The target is cytokinin riboside 5'-monophosphate phosphoribohydrolase from a Bdellovibrionales bacterium.

Target sequence: MSASVCVFCSASDHVSPFFFSEIEILGRLLAEAGLEVWYGGASVGLMGRLADSVIEHGGVVKGIMPRAFEDKEIIHQGLAELIHVDTLVERKEMMMAKADAFLAFPGGVGTLDELMEVMAHRQLGLTQKPLIVMNILDFWRGFLDSLVEMQQQRMISMGLDDLFDVVEQPQEALTLLHKYGLVGSSPG

Starting binder sequence: MTKAERRKIDREAAKEMKAAFKIYREARKKAEDAGDEEAVEEADRIWFETFDEITERNRKRLEQ

Computed backbone of the complex, before any changes:
Amino acid sequence: MSASVCVFCSASDHVSPFFFSEIEILGRLLAEAGLEVWYGGASVGLMGRLADSVIEHGGVVKGIMPRAFEDKEIIHQGLAELIHVDTLVERKEMMMAKADAFLAFPGGVGTLDELMEVMAHRQLGLTQKPLIVMNILDFWRGFLDSLVEMQQQRMISMGLDDLFDVVEQPQEALTLLHKYGLVGSSPG
Amino acid sequence: MTKAERRKIDREAAKEMKAAFKIYREARKKAEDAGDEEAVEEADRIWFETFDEITERNRKRLEQ
Repeated sequence: MSASVCVFCSASDHVSPFFFSEIEILGRLLAEAGLEVWYGGASVGLMGRLADSVIEHGGVVKGIMPRAFEDKEIIHQGLAELIHVDTLVERKEMMMAKADAFLAFPGGVGTLDELMEVMAHRQLGLTQKPLIVMNILDFWRGFLDSLVEMQQQRMISMGLDDLFDVVEQPQEALTLLHKYGLVGSSPG
Repeated sequence: MTKAERRKIDREAAKEMKAAFKIYREARKKAEDAGDEEAVEEADRIWFETFDEITERNRKRLEQ
């Protein structure tokens, strides 16, 4: 059985071309590693570019789409599976249930919401699944600095490196997924 | 414009961005090592200006 990852990313078309280039690389690497990819299900923006890249390199991509967004987001037509949910809470629950690991690509508030949901579950011991923050172009520096302040003020009782991993490029994310045993193996 | 042509334009901008980021990262580290907070802020400002310039130039190329 192939392992799966969920990628949190933006649906915006208006971001830097560098992020489009990087998410294409990520999609290729995930597909070449044989990992199934869960994401938001949209065909536009970074979401669309990710899905296209996975499919173009022979991978499997699956979506989780809230019904309220179906009129506003164009559903990608190349998905191997699409799960419809009624709320953002249900979307996050389904993402956490379906994936074996989570990658937070640069993105906005929705990406942060998804990232923090997984982080909170890891802090509470509700999941052991890896969370990898992709700090491409130092995108997450302000967010990471805020977490350090929370830890210094004792609002976070664990080491941050126990809550998540930080990488600077897609290749490093794949290296970690190999280290976690998610590439080329099935859990026994 | 074809999908391949758009991707090529995007990849050219991405290479420029990567080169600019490398220069910025080195400048920022030098300023940090020197304890020069004003130089850190200047490096950040130049980086964000460069980032915006490359992104906007790319957007205009894609518009036709």

All structures and binding effects here are computational predictions, not experimental measurements.

The first variant makes the binder mutations K3F and F48E, and binding is expected to decrease relative to the working design, the best so far. K3 only grazes target E56, and F48 has no steady partner. The variant cannot be placed reliably, and these sparse contacts do not explain why.

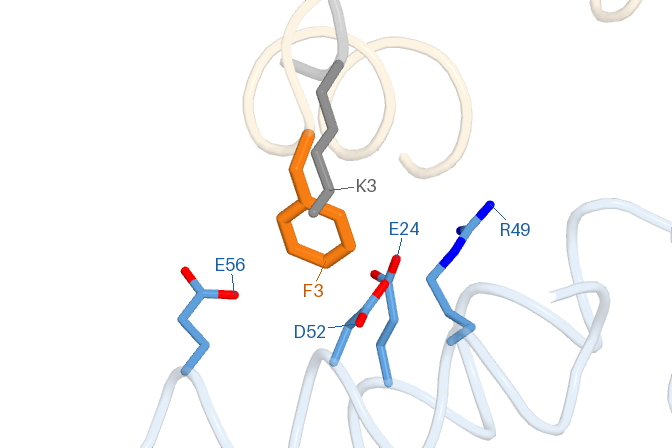
K3F near target E24, R49 and E56, with old side chains gray, new ones orange and target residues blue. Throughout, dashed lines are the polar contacts of just the one model drawn; the discussion ignores those that don't recur across predictions.

The modeled complex suggests that K18E with F21I loosens binding. Binder K18 rests on target F18, and binder F21 on target L137 and D138. No dependable pose remains, perhaps because a smaller, branched isoleucine cannot cover the same surface, or because glutamate is unwelcome on this acidic face.

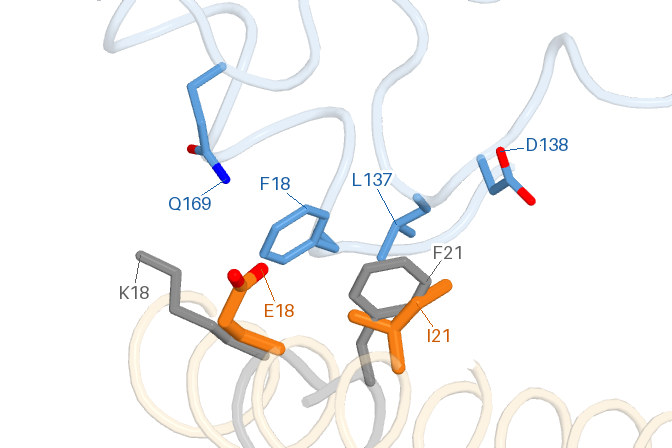
K18E and F21I with target F18, L137 and D138.

For R28D with F51W, the predicted outcome is a loss. The mutations remove a like-charge pairing with target R141 and enlarge the ring lying on target S16. Reversing the charge looks attractive, but the binder's placement becomes uncertain, and neither mutation can be singled out.

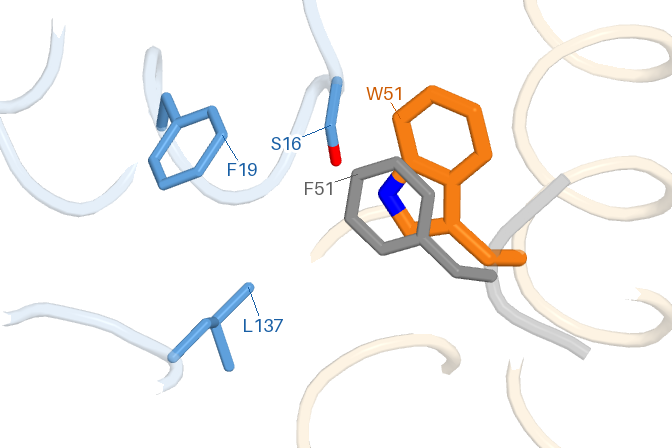
F51W beside target S16, F19 and L137.

Under F21Y and D44P, the modeled interface becomes neither stronger nor weaker. Tyrosine keeps the packing on target L137 and D138 and adds a hydrogen bond to E168, while proline settles against target R141. The pose shifts: binder Y24 and R28 engage target D138, but binder R7 and N58 lose target E56 and P17, respectively. Gains and losses may cancel, and the working design stays.

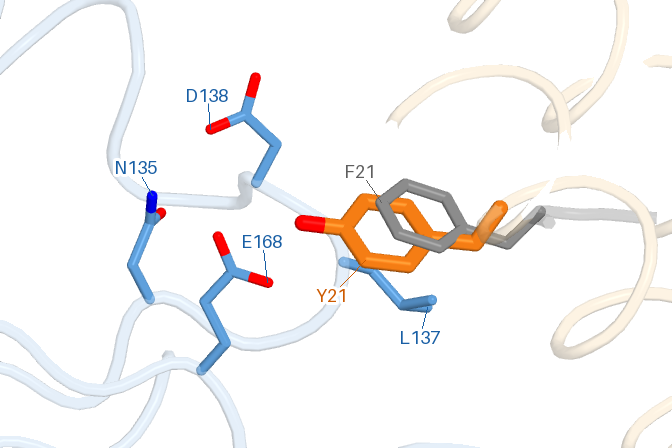
F21Y with target L137, D138 and E168.

With K18L and R28K, binding is expected to stay level. Leucine lies against target F18 as lysine did, and K28 keeps a positive charge near target R141. The contacts are much the same, and neither mutation is kept.

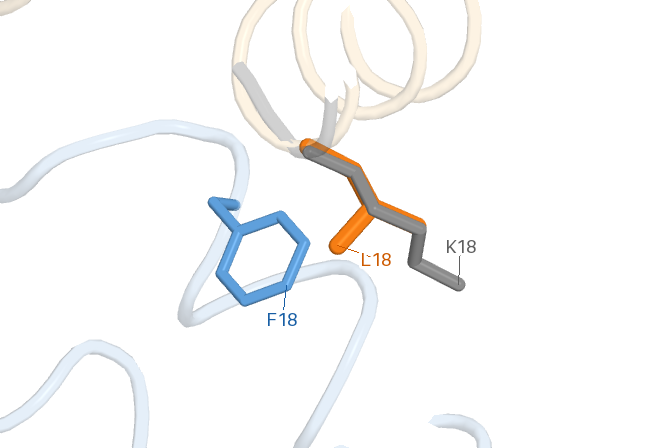
K18L beside target F18.

Modeling suggests that R11A with K18R tightens binding. Binder position 11 has no steady contact before or after, but R18 forms a salt bridge with target E22, plausibly through arginine's longer reach. Binder T55 also gains packing and a hydrogen bond at target S16. The credit cannot be divided, and both mutations enter the working design.

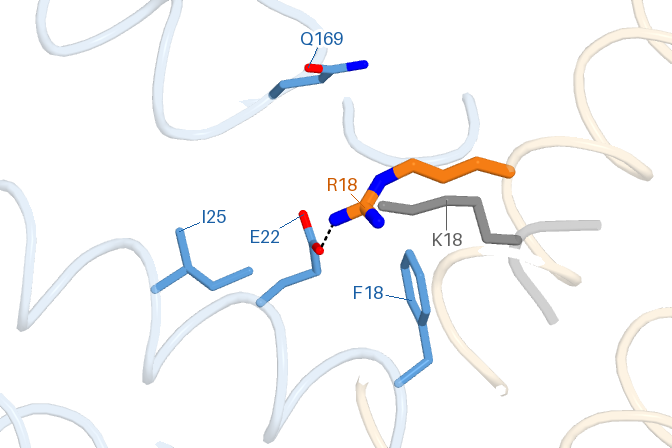
K18R with target F18 and E22.

The predicted result of F21L with R28S is a large loss. Binder F21 lies on target L137 and D138, and R28 now leans on target R141 despite their like charges. The variant has no reliable pose. Together with F21I and F21Y, this hints that position 21 needs an aromatic ring, although each came with another mutation.

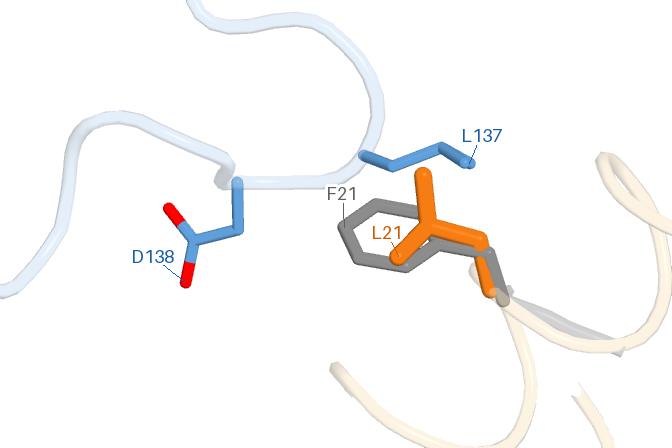
F21L laid onto the earlier design's pose, near target L137 and D138.

Under M17D and L62R, the interface is predicted to weaken. Binder M17 sits against target F18 and L137, while L62 brushes target P17. No convincing arrangement is found, possibly because charges replace nonpolar side chains facing nonpolar surface.

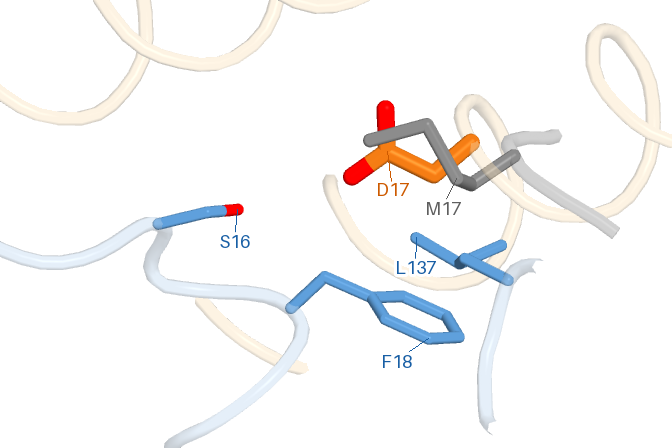
M17D near target F18 and L137.

With D10E and E12D, binding is expected to increase greatly. Binder D10, which bridged to target R49 at the start, only skims target P17 and S21 in the working design. Glutamate, one methylene longer, restores that salt bridge. Meanwhile, binder R7 comes near the like-charged R49, and R28 stops packing on target R141. Position 12 has no steady contact either way, so E10 is the likelier cause. Both mutations are carried forward.

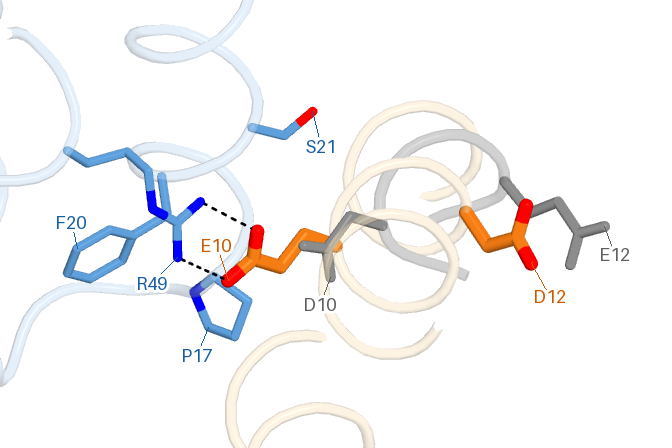
D10E and E12D, with target P17, S21 and R49.

The model suggests that E10D with Y24L loosens binding. The shorter acid loses target R49 and sits near the negative target E24, while leucine cannot make tyrosine's hydrogen bond to target R141. Binder R6 gains a salt bridge to target E24, apparently too little compensation.

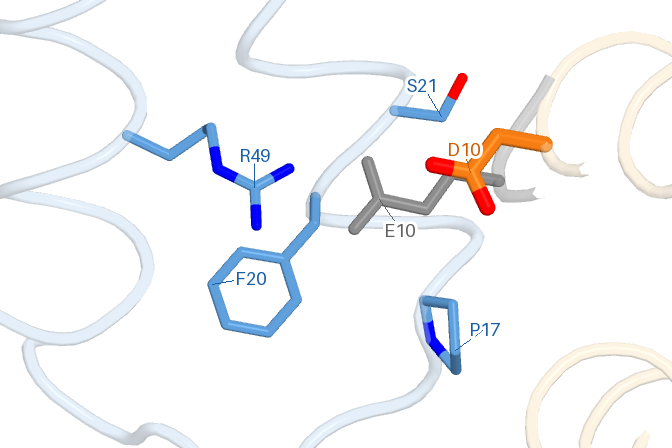
E10D near target S21 and R49.

For R7A with E10S, the predicted effect is a loss. Alanine gives up the salt bridges from binder R7 to target E24 and E56, and serine trades target R49 for a glancing contact with S21. New contacts from binder R18 to target Q169 and from R59 to the target V15 backbone do not seem to replace this charge pairing.

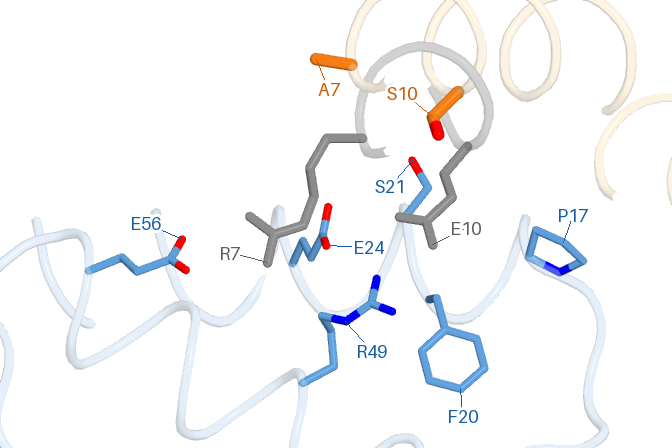
R7A and E10S with target E24, R49 and E56.

Under E10D and A11R, the modeled interface becomes far weaker. Both mutations restore starting residues. Aspartate again misses target R49, and arginine finds no steady partner where alanine grazed target S21. Binder K3 also loses its salt bridge to target E56, and L62 leaves target P17. Since D12 is still present, it evidently cannot sustain the earlier gain alone.

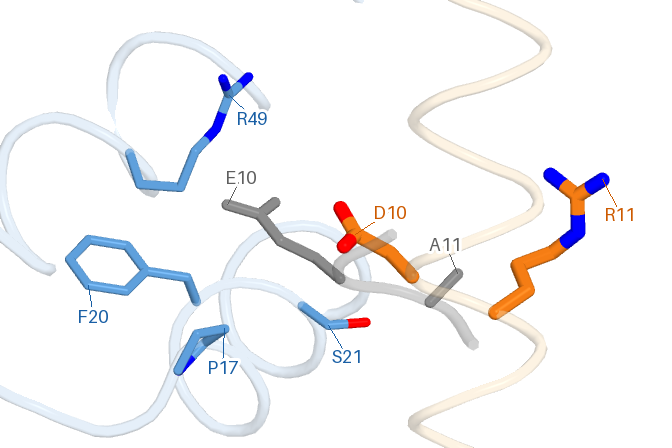
E10D and A11R near target S21 and R49.

With A13V and D36S, binding is expected to remain about the same. Valine reaches target P17 and F18, where alanine had no steady contact, and binder loop position 36 stays unengaged. Extra packing need not bring a predicted gain, and the working design is unchanged.

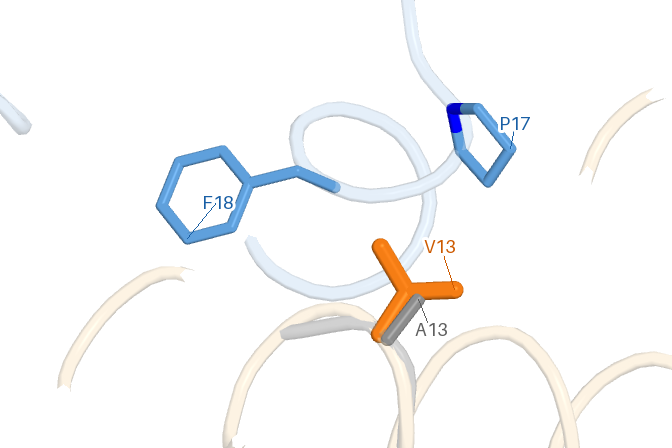
A13V beside target P17 and F18.

The calculation suggests that Y24Q with R25Y greatly loosens binding. Binder Y24 hydrogen-bonds to target R141, and R25 forms a salt bridge with target E168. The variant's position is unresolved, perhaps because glutamine is too short and tyrosine lacks the charge.

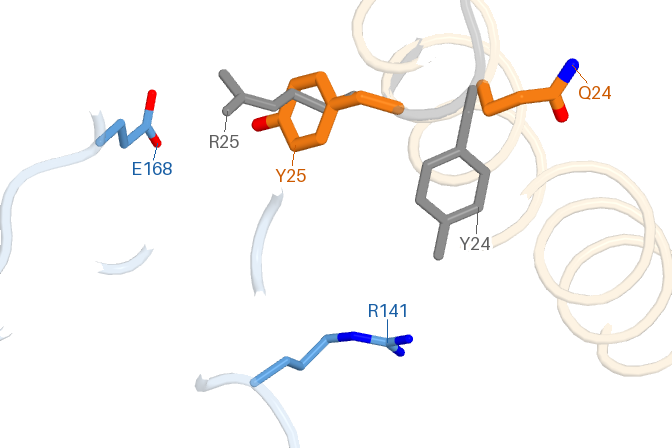
Y24Q and R25Y laid onto the earlier design's pose, near target R141 and E168.

For R18L with R25L, the prediction is a large loss. Leucines cannot form the arginines' salt bridges to target E22 and E168, and no trustworthy pose emerges. Leucine at position 18 was tolerated earlier, which casts suspicion on R25L, but it then replaced a lysine that had no salt bridge to lose.

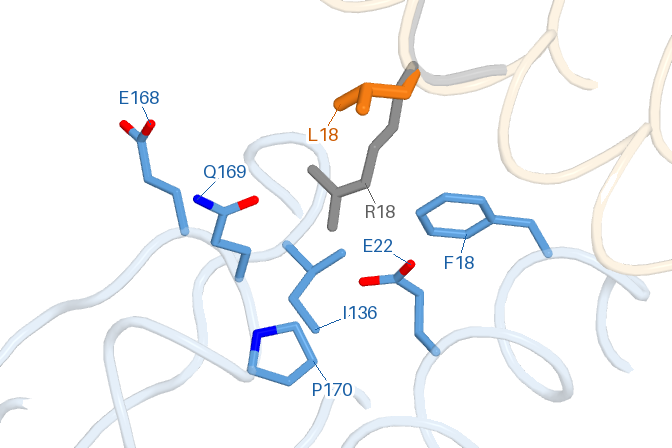
R18L laid onto the earlier design's pose, near target F18, E22 and E168.

Under Y24W and R25H, the interface is predicted to become much weaker. Tryptophan lies on target D138 instead of hydrogen-bonding to R141, and histidine, shorter than arginine and mostly neutral, loses target E168. Binder K3 also parts from target E56. The new packing seems a poor substitute for these polar contacts.

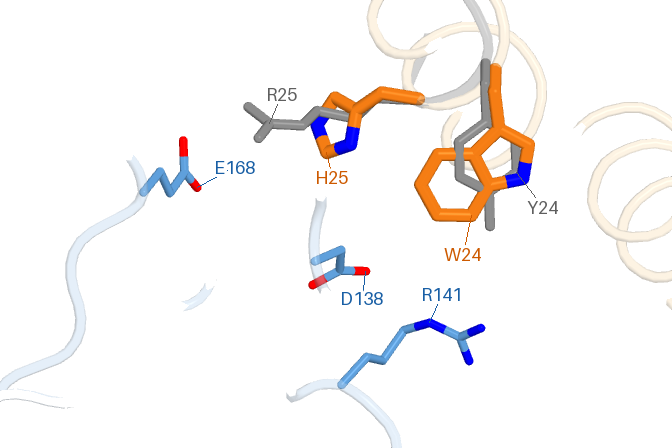
Y24W and R25H with target D138, R141 and E168.

With A11L and R28A, binding is expected to fall sharply. Binder A11 just reaches target S21, and R28 lies near the like-charged target R141. The model cannot settle on a pose. Leucine may crowd the interface, but the contacts give no clear explanation.

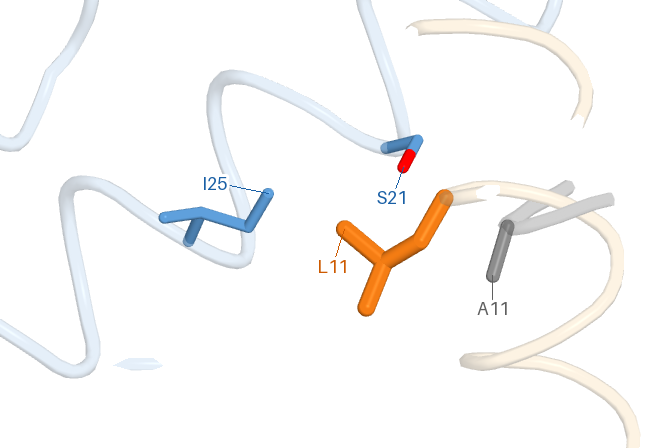
A11L near target S21 and I25.

The best design overall carries D10E, R11A, E12D and K18R. It is predicted to bind far better than the start, with a confidently modeled interface.

Final binder sequence: MTKAERRKIEADAAKEMRAAFKIYREARKKAEDAGDEEAVEEADRIWFETFDEITERNRKRLEQ

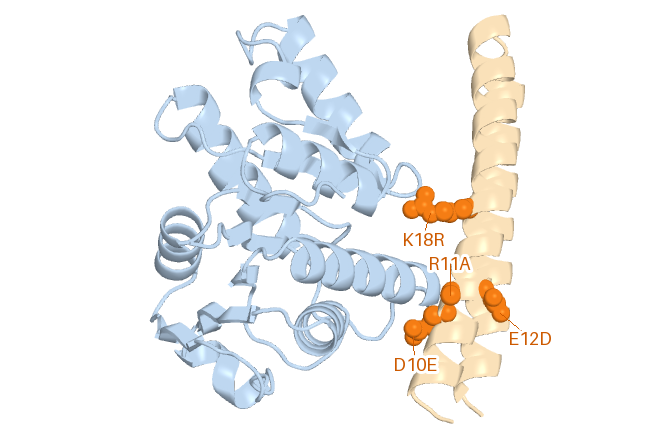
The final complex, with the target pale blue, the binder pale orange and side chains that differ from the start as orange spheres.

The predictions favor a nonpolar center surrounded by matched charges, though paired mutations make each preference an inference. At the center, binder A14, M17, F21, W47 and F51 cover target F18, F19 and L137, with an aromatic ring preferred at position 21. Nearby, binder T55 hydrogen-bonds to target S16 and R59 to the H14 backbone, while L62 rests on target P17.

Around this center, the models favor glutamate at binder position 10 for target R49, and long basic side chains facing the target's acids: K3 for E56, R7 for E24 and E56, R18 for E22, and R25 for E168. Target R141 is met by the binder's Y24 hydroxyl and D44 carboxylate. Alanine is favored at position 11.

The changes to avoid, by these predictions, are shortening E10, removing the charge of R7 or R25, replacing Y24, enlarging A11 and putting an acid at position 17. Binder position 28 is best left basic despite its closeness to target R141, since every variant that removes this charge is predicted to bind less well.